# Fitting an antibody to the helical face of ParE

How can a binder cover an oily protein surface while also satisfying the charges scattered across it? That is the problem posed by plasmid stabilization system protein ParE from Desulfomicrobium. The largely helical site mixes small alanines and bulkier hydrophobic residues with arginine, lysines and acids. Burying the first kind is generally favorable, while burying a charge without a partner is costly.

The binder is an antibody Fv with a heavy chain (HC) and a light chain (LC). Every structure and binding outcome here is a computed prediction, with no affinity measurement behind it.

Target sequence: MLSIKWTPPARQDILEAAKHALEEDPAKAAKLAATIFKAVEQLALFPGSAPPGRIEGTRQLNLPKLPFVIVYKIGFTELHILRILHNSRHPGHQNVP

Starting antibody: VH: EVQLVESGGGLVQPGGSLRLSCVASGFTFSDYGMNWVRQAPGKGLEWLSYISSSGSNTYYADSVKGRFTISRDNAKNSMYLQMNSLRAEDTAVYYCVRLGLTSDPSFPIHLFDSWGQGTLVTVSS VL: DIVMTQSPLSLPVTPGEPASISCRSSQSPPEDEYIYPDWYLQKPGQSPQLLIYLNSYRASGVPDRFSGSGSGTDFTLKISRVEAEDVGVYYCMQQFYGLTFGQGTRLEIK

In silico complex, binder last:
Amino acid sequence: MLSIKWTPPARQDILEAAKHALEEDPAKAAKLAATIFKAVEQLALFPGSAPPGRIEGTRQLNLPKLPFVIVYKIGFTELHILRILHNSRHPGHQNVP
Amino acid sequence: EVQLVESGGGLVQPGGSLRLSCVASGFTFSDYGMNWVRQAPGKGLEWLSYISSSGSNTYYADSVKGRFTISRDNAKNSMYLQMNSLRAEDTAVYYCVRLGLTSDPSFPIHLFDSWGQGTLVTVSS
Amino acid sequence: DIVMTQSPLSLPVTPGEPASISCRSSQSPPEDEYIYPDWYLQKPGQSPQLLIYLNSYRASGVPDRFSGSGSGTDFTLKISRVEAEDVGVYYCMQQFYGLTFGQGTRLEIK
Repeated sequence: MLSIKWTPPARQDILEAAKHALEEDPAKAAKLAATIFKAVEQLALFPGSAPPGRIEGTRQLNLPKLPFVIVYKIGFTELHILRILHNSRHPGHQNVP
Repeated sequence: EVQLVESGGGLVQPGGSLRLSCVASGFTFSDYGMNWVRQAPGKGLEWLSYISSSGSNTYYADSVKGRFTISRDNAKNSMYLQMNSLRAEDTAVYYCVRLGLTSDPSFPIHLFDSWGQGTLVTVSS
Repeated sequence: DIVMTQSPLSLPVTPGEPASISCRSSQSPPEDEYIYPDWYLQKPGQSPQLLIYLNSYRASGVPDRFSGSGSGTDFTLKISRVEAEDVGVYYCMQQFYGLTFGQGTRLEIK
């Protein structure tokens, strides 16, 4: 199991998503956080389970129940979470590192 | 440092009304959802109400729905609980609780991360 | 709303011994959804403080002798070695389907 490292942009991405969910419903914010963190735990166990991303060396996981994409990179001992992108706010995901 | 200070508790007769206040400092109040939680003497915690950061969305526990109204004034860094039709079972310490986006850099978000000291409401004849 | 039921309600412990507190939800979540409770400690004369969030993550400053586990409807907080400072009332809480606390478990030194 790789150790999980959140980049500063990824941390900001999830904070912005959580603020948005909290405006609607605190249960939505709780479910959002749980879904993202548990998906990242599963990626740490199975790092190759998502397809390659647009940028070389990255992979992208589309969350099945949320309009978000986890962009990550597999390091030697670490899983690097690069971005948490909302599908409607990042058309095509083309500038994701 | 985050501080939440409740006030407005006291003795009130059944059927009466009381308005609680919570003044926040040490963080950007308008960025956070806020909650009221109560604890009857010698009893456990009971969540009562939530208000979103903008104040546009509110939620209530069934035990207080229709009797209590949560509100906030972000310009004053304050949250309020208007309590009407009070009953003996509303006797409790009332806590103001921040629904947090944690500042913890190890992440993740956890929700009831800052609590005030509480204000006592006693409903008795 | 989902009821969270704790056991035991009173837990006398000898210092240095382990302790375990159970929390059970009254209903399973809808298919493909989950409950991940939070755990709070209310020390004597204090407001509650967060210990564990999302079932298994320790809050900042919480010693590693505290751990949370479980799934489905059954969740457990464990303290590997109880210390005198651990005295207080422990609450589980869920916020996925309403916002509900367990009734509390009073941990005390015997």

Numbering runs sequentially along each chain rather than following an antibody scheme. Binder residues carry HC or LC, and unprefixed residues belong to ParE. Each design is built on and compared with the baseline, the best sequence so far.

## Design 1: HC S106->Q, LC E33->W and LC Q95->Y

What happens when side chains grow in CDR-H3, CDR-L1 and CDR-L3 at once?

Result: The design is a much poorer predicted binder, and the starting antibody remains the baseline. Originally, HC S106 grazes R11, LC E33 skims K31 and K65, and LC Q95 rests against A30. The variant cannot be placed reliably on ParE, so its contacts offer no explanation and no single swap can be blamed.

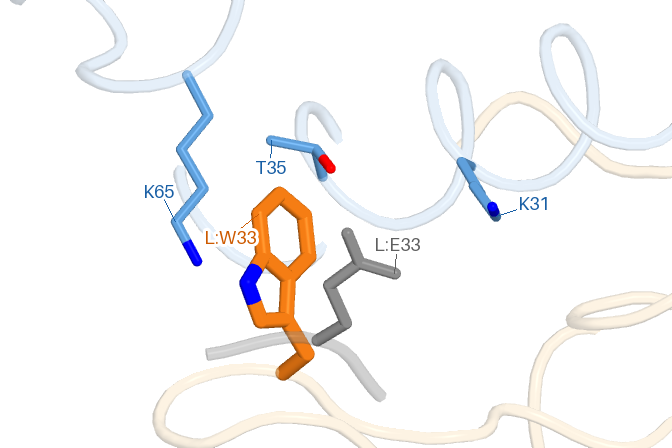
LC E33->W is laid onto the earlier pose near K31, T35 and K65, with the old side chain gray, the new one orange and target residues blue. Each close-up shows one of several predicted models, with close polar atoms joined by dashes; some don't hold up in repeat predictions, and the text doesn't count them.

## Design 2: HC Y59->K

How does the antibody fare with lysine in place of this CDR-H2 tyrosine?

Result: It is predicted to bind better, and HC K59 enters the baseline. The tyrosine lies against D25 and P26 and hydrogen-bonds to the backbone of E24. Lysine gives up the E24 and P26 contacts but forms a salt bridge with D25, plausibly a better match for this acidic stretch.

CDR-H3 also resettles. The HC S106 backbone bonds to R11 and HC F107 meets W6 and A33, while HC L101 leaves K19 and L22 and HC I109 leaves A18. The gain may therefore extend beyond the charge pair.

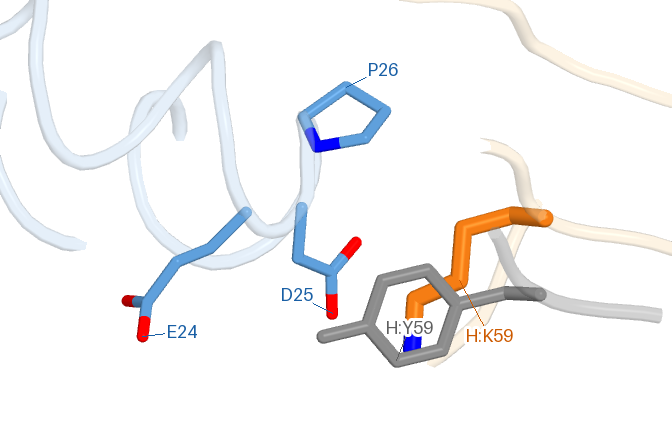
HC Y59->K is shown with E24, D25 and P26.

## Design 3: LC E33->W

What does this CDR-L1 tryptophan do as a lone swap?

Result: Predicted binding is far worse, so the baseline stands. The glutamate has no lasting partner on ParE, whereas tryptophan lies against K31, which also gains a backbone hydrogen bond involving LC F96. Elsewhere, however, HC S106 loses its bond to R11 and HC F107 loses W6 and I36. In this background, the weakened CDR-H3 contacts may outweigh the local gain.

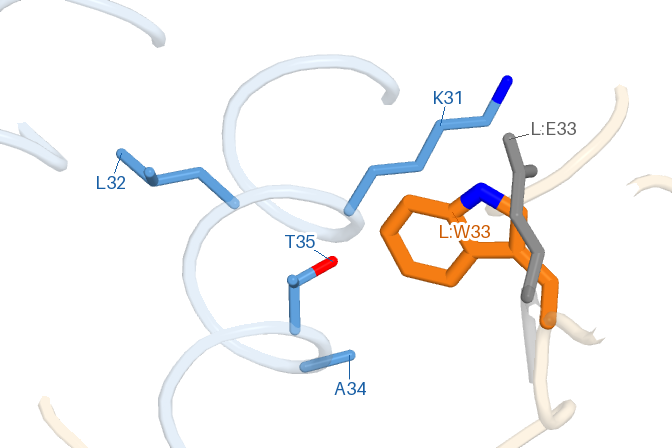
LC E33->W is shown with K31, L32, A34 and T35.

## Design 4: HC Y50->W, HC I109->W and LC Q95->F

What follows from placing these aromatic rings in CDR-H2, CDR-H3 and CDR-L3?

Result: This is a much better predicted binder, and all three swaps carry forward. HC Y50 touches P26 and bonds to the L22 backbone; tryptophan trades that bond for broad coverage of E23, E24, D25 and P26. HC W109 extends the isoleucine's contact with A33 to include A34. LC F95 meets A30 as glutamine does, but with a nonpolar face.

Alanines leave room for flat rings to approach a helix, which may explain the fit. HC D104 also gains a salt bridge with R11, and HC N57 reaches E24. The credit belongs to the combination, since none of these swaps is tested alone.

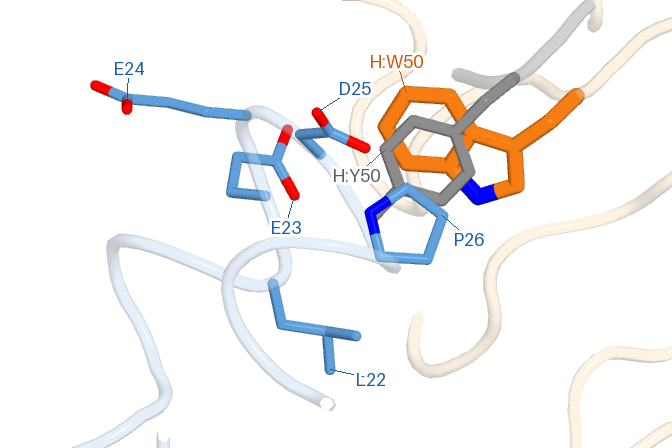
HC Y50->W is shown with L22, E23, E24, D25 and P26.

## Design 5: HC P108->G

How does CDR-H3 respond when this proline becomes glycine?

Result: The antibody is predicted to bind far worse, and the proline stays. Its ring nestles against R11, I14 and L15, while glycine holds no persistent contact. HC L101 and HC T102 also let go of R11, although HC W109 picks up I14. Proline both supplies a nonpolar surface and restricts the backbone, so the swap probably costs packing and loop shape together.

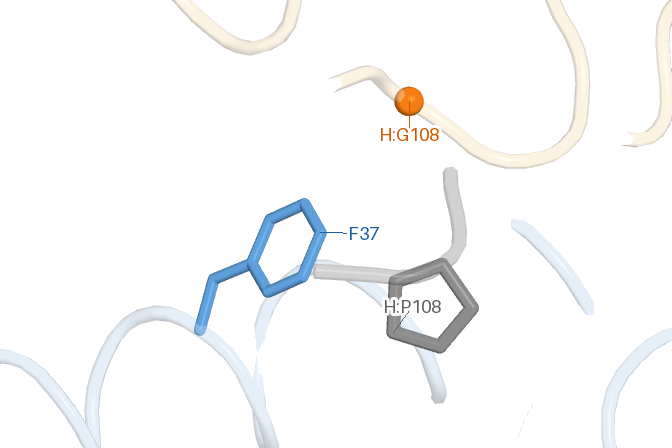
HC P108->G is shown near F37, with the old binder laid onto the new pose.

## Design 6: HC N57->R

What is the effect of arginine at this CDR-H2 position?

Result: The swap yields a poorer predicted binder and is dropped. Asparagine hydrogen-bonds to the E23 backbone and touches E24. Arginine keeps only the E24 contact and forms no salt bridge, despite the nearby acids. HC L101, HC T102 and HC S103 lose R11 as well. The short amide seems better placed to bond with the backbone here.

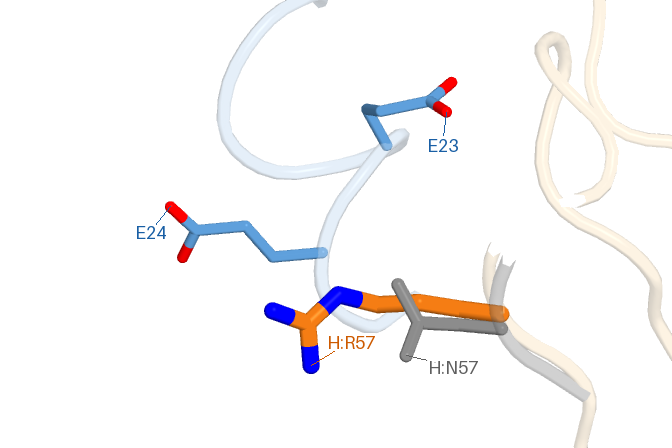
HC N57->R is shown with E23 and E24, with the old binder laid onto the new pose.

## Design 7: HC D104->M and HC P108->R

How does CDR-H3 fare with methionine for an acid and arginine for a proline?

Result: It makes the antibody a much poorer predicted binder, and neither swap is kept. The salt bridge from HC D104 to R11 disappears, as does the fit of HC P108 against R11, I14 and L15. Neither replacement finds a stable partner. Removing a negative charge and adding a positive one near R11 is plausibly unfavorable, though losing the proline could alone account for much of the drop.

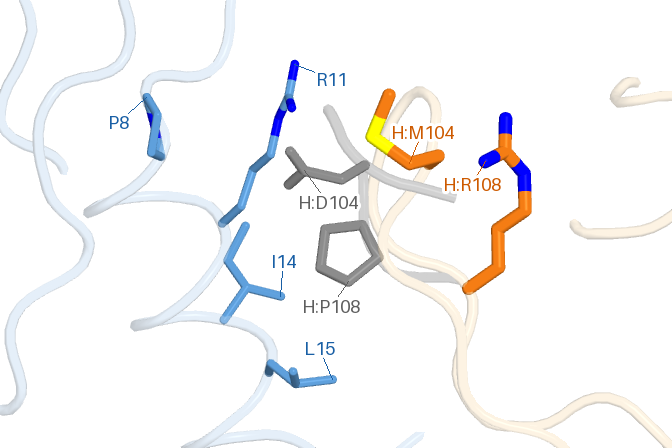
HC P108->R and HC D104->M are shown with P8, R11, I14 and L15.

## Design 8: HC S54->W

What changes when this small CDR-H2 residue becomes tryptophan?

Result: Predicted binding is about the same, and the baseline is unchanged. Serine hydrogen-bonds to E23, while tryptophan only brushes it. Neighboring CDR-H2 residues also hold E23, which may make this particular bond dispensable.

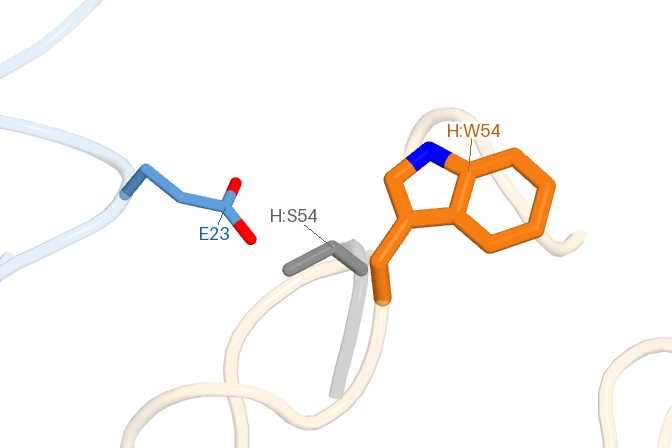
HC S54->W is shown with E23.

## Design 9: LC Y36->L

What does leucine do in place of this CDR-L1 tyrosine?

Result: The design is predicted to bind worse, so tyrosine is retained. LC Y36 spans A34, F37 and E41 and hydrogen-bonds to E41. Leucine touches K38 instead, and more distant contacts with R11 and K65 slip. A ring with a polar tip appears to suit this boundary between hydrophobic and charged surface, and leucine offers neither feature.

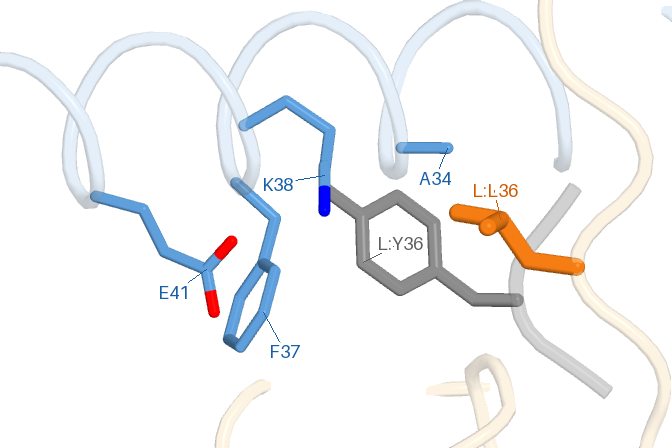
LC Y36->L is shown with A34, F37, K38 and E41.

## Design 10: HC N57->Y and HC T102->D

What comes of pairing a CDR-H2 tyrosine with a CDR-H3 aspartate?

Result: The pair is predicted to bind much worse and is discarded. HC Y57 lies against E23 and E24 but, like arginine there, lacks asparagine's bond to the backbone. HC T102 bonds to R11 through both backbone and side chain, whereas aspartate makes no lasting contact. HC S103 and HC D104 lose their bonds to R11 too, although the HC P105 backbone gains one. An extra acid thus does not guarantee a salt bridge, but the blame cannot be divided between the swaps.

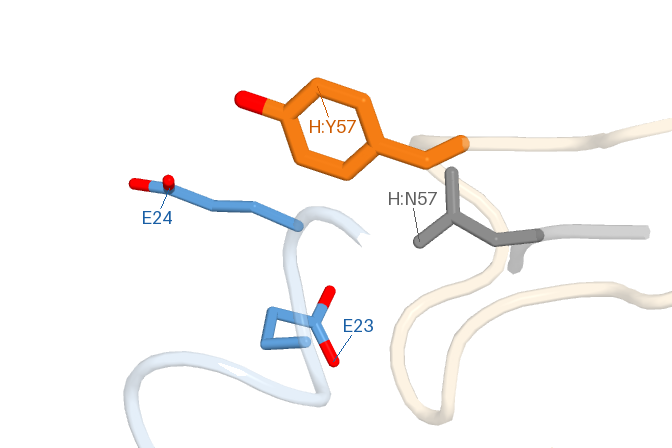
HC N57->Y is shown with E23 and E24.

## Design 11: HC F107->I, LC D32->E and LC Y36->D

How does the antibody respond when two rings are replaced and a CDR-L1 acid is lengthened?

Result: It is a poorer predicted binder, and the baseline holds. HC F107 fits among W6, I14, A33 and F37, while isoleucine merely grazes F37. LC E32 touches P64 and K65 without the aspartate's salt bridge to K65. LC D36 pairs with K38 but gives up the tyrosine's hold on A34, F37 and E41. The new charge pair apparently cannot repay these losses, though a shift in the whole pose blurs each swap's role.

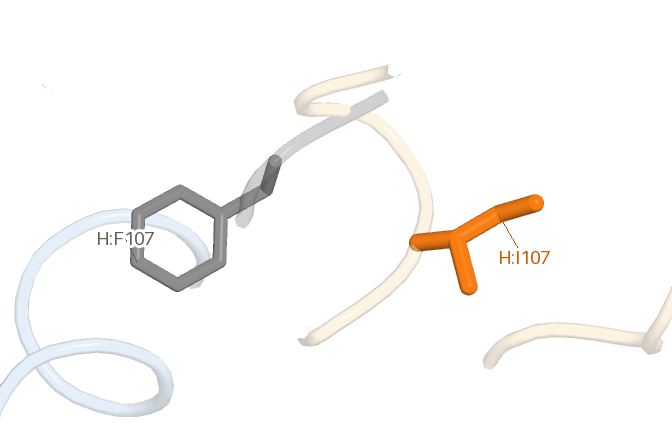
HC F107->I is shown with the old binder laid onto the new pose, with no target residue near enough to draw.

## Design 12: HC P105->E and LC E33->W

What happens when a CDR-H3 glutamate accompanies the CDR-L1 tryptophan?

Result: The combination is a better predicted binder and becomes the baseline. HC P105 only skims W6 and R11, and glutamate has no regular partner. LC W33 turns a faint contact with K31 into firm packing, plausibly along the lysine's hydrocarbon stem. HC L101 loses R11, and LC D32 loses its salt bridge to K65.

These contacts do not fully explain the gain. Unlike in design 3, the tryptophan arrives with HC F107 still touching W6, suggesting that context matters. That context includes both HC E105 and the swaps from design 4, so neither new residue earns sole credit.

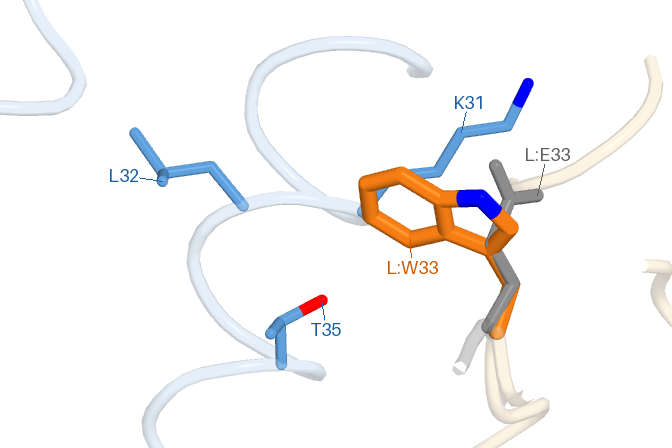
LC E33->W is shown with K31, L32 and T35.

## Design 13: HC S54->Y

How does tyrosine compare with serine at this CDR-H2 position?

Result: The two are about level in predicted binding, and serine stays. Tyrosine makes no sustained contact, and both HC S54 and HC S56 forfeit their hydrogen bonds to E23. As with tryptophan, the position seems to tolerate a ring without profiting from it.

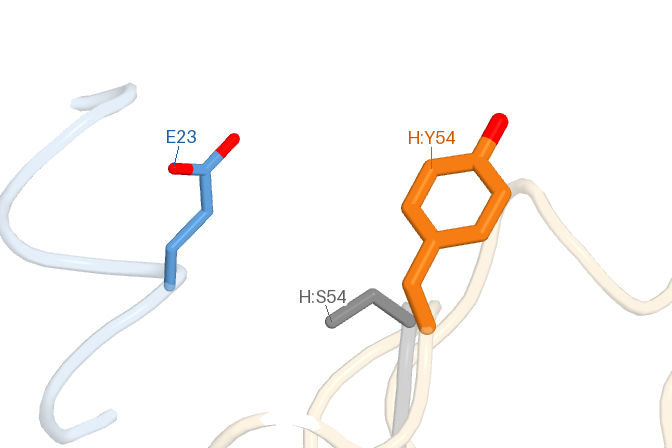
HC S54->Y is shown with E23.

## Design 14: HC D104->E, HC W109->F and LC F96->L

What is the outcome of three swaps that preserve charge or hydrophobic character?

Result: Together they are predicted to bind worse, and none is adopted. HC E104 barely reaches R11, losing the aspartate's salt bridge. HC F109 keeps the tryptophan's contacts with A30 and A33 but misses A34. LC L96 meets A30, K31 and A34 just as phenylalanine does. The heavy-chain losses are the more visible explanation, but no swap is isolated.

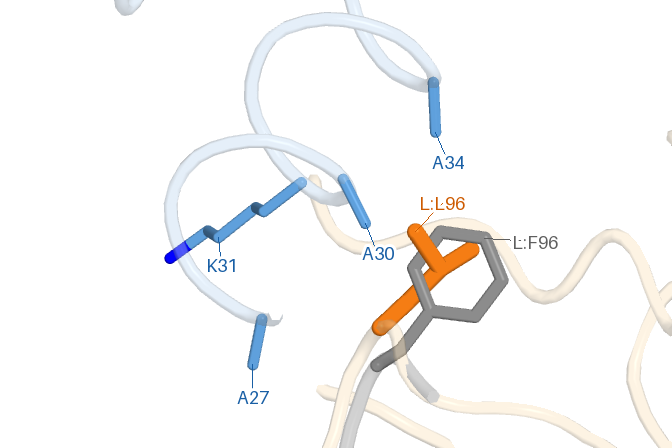
LC F96->L is shown with A27, A30, K31 and A34.

## Design 15: HC F107->L

What happens when this CDR-H3 phenylalanine becomes leucine?

Result: The antibody is a far poorer predicted binder, so phenylalanine remains. Leucine still touches W6, I14 and F37 but loses A33, and LC Y36 parts from E41. The contact changes look modest for so large a drop. Together with the isoleucine in design 11, they suggest that this hollow needs the ring's breadth as well as its hydrophobicity.

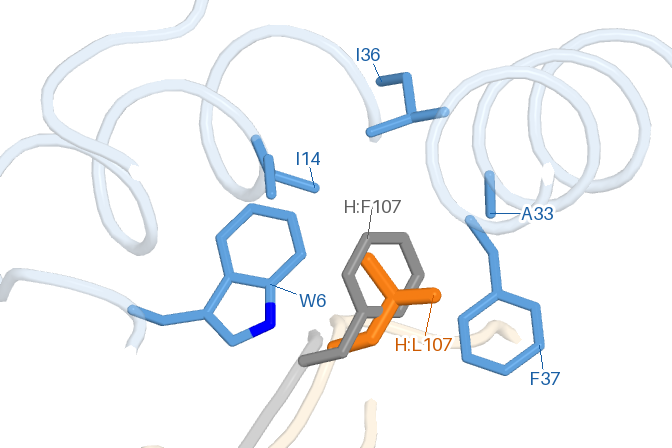
HC F107->L is shown with W6, I14, A33, I36 and F37.

## The resulting antibody

Design 12 is the best overall. It is predicted to bind far better than the start, with a confidently modelled interface. It carries HC Y50->W, HC Y59->K, HC P105->E, HC I109->W, LC E33->W and LC Q95->F.

Final antibody: VH: EVQLVESGGGLVQPGGSLRLSCVASGFTFSDYGMNWVRQAPGKGLEWLSWISSSGSNTKYADSVKGRFTISRDNAKNSMYLQMNSLRAEDTAVYYCVRLGLTSDESFPWHLFDSWGQGTLVTVSS VL: DIVMTQSPLSLPVTPGEPASISCRSSQSPPEDWYIYPDWYLQKPGQSPQLLIYLNSYRASGVPDRFSGSGSGTDFTLKISRVEAEDVGVYYCMQFFYGLTFGQGTRLEIK

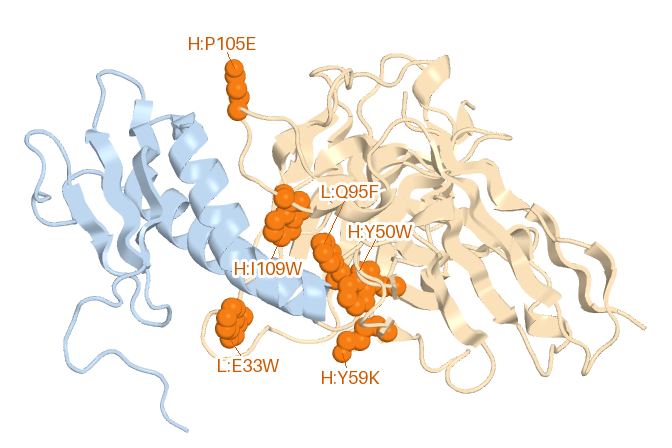
The final complex shows ParE in pale blue and the antibody in pale orange, with side chains that differ from the start as orange spheres.

## What ParE wants from a binder

The predictions favor a shape-matched CDR-H3, with phenylalanine at HC 107 among W6, I14, A33 and F37, and proline at HC 108 against R11, I14 and L15. R11 is held by the loop's backbone and by the short acid HC D104, although that acid is never varied alone.

Along the helix bearing A30, A33 and A34, they favor broad rings such as HC W109 and LC F95, introduced together with HC W50 over the E23 to P26 stretch. Polar groups need precise partners: HC K59 for D25, HC N57 for the E23 backbone and LC Y36 for E41. HC 54 tolerates large rings, while the value of LC W33 against K31 depends on its background.

The predictions argue against replacing HC F107 or LC Y36 with aliphatic residues, removing HC P108, enlarging HC N57, or adding a charge merely because an opposite one lies nearby.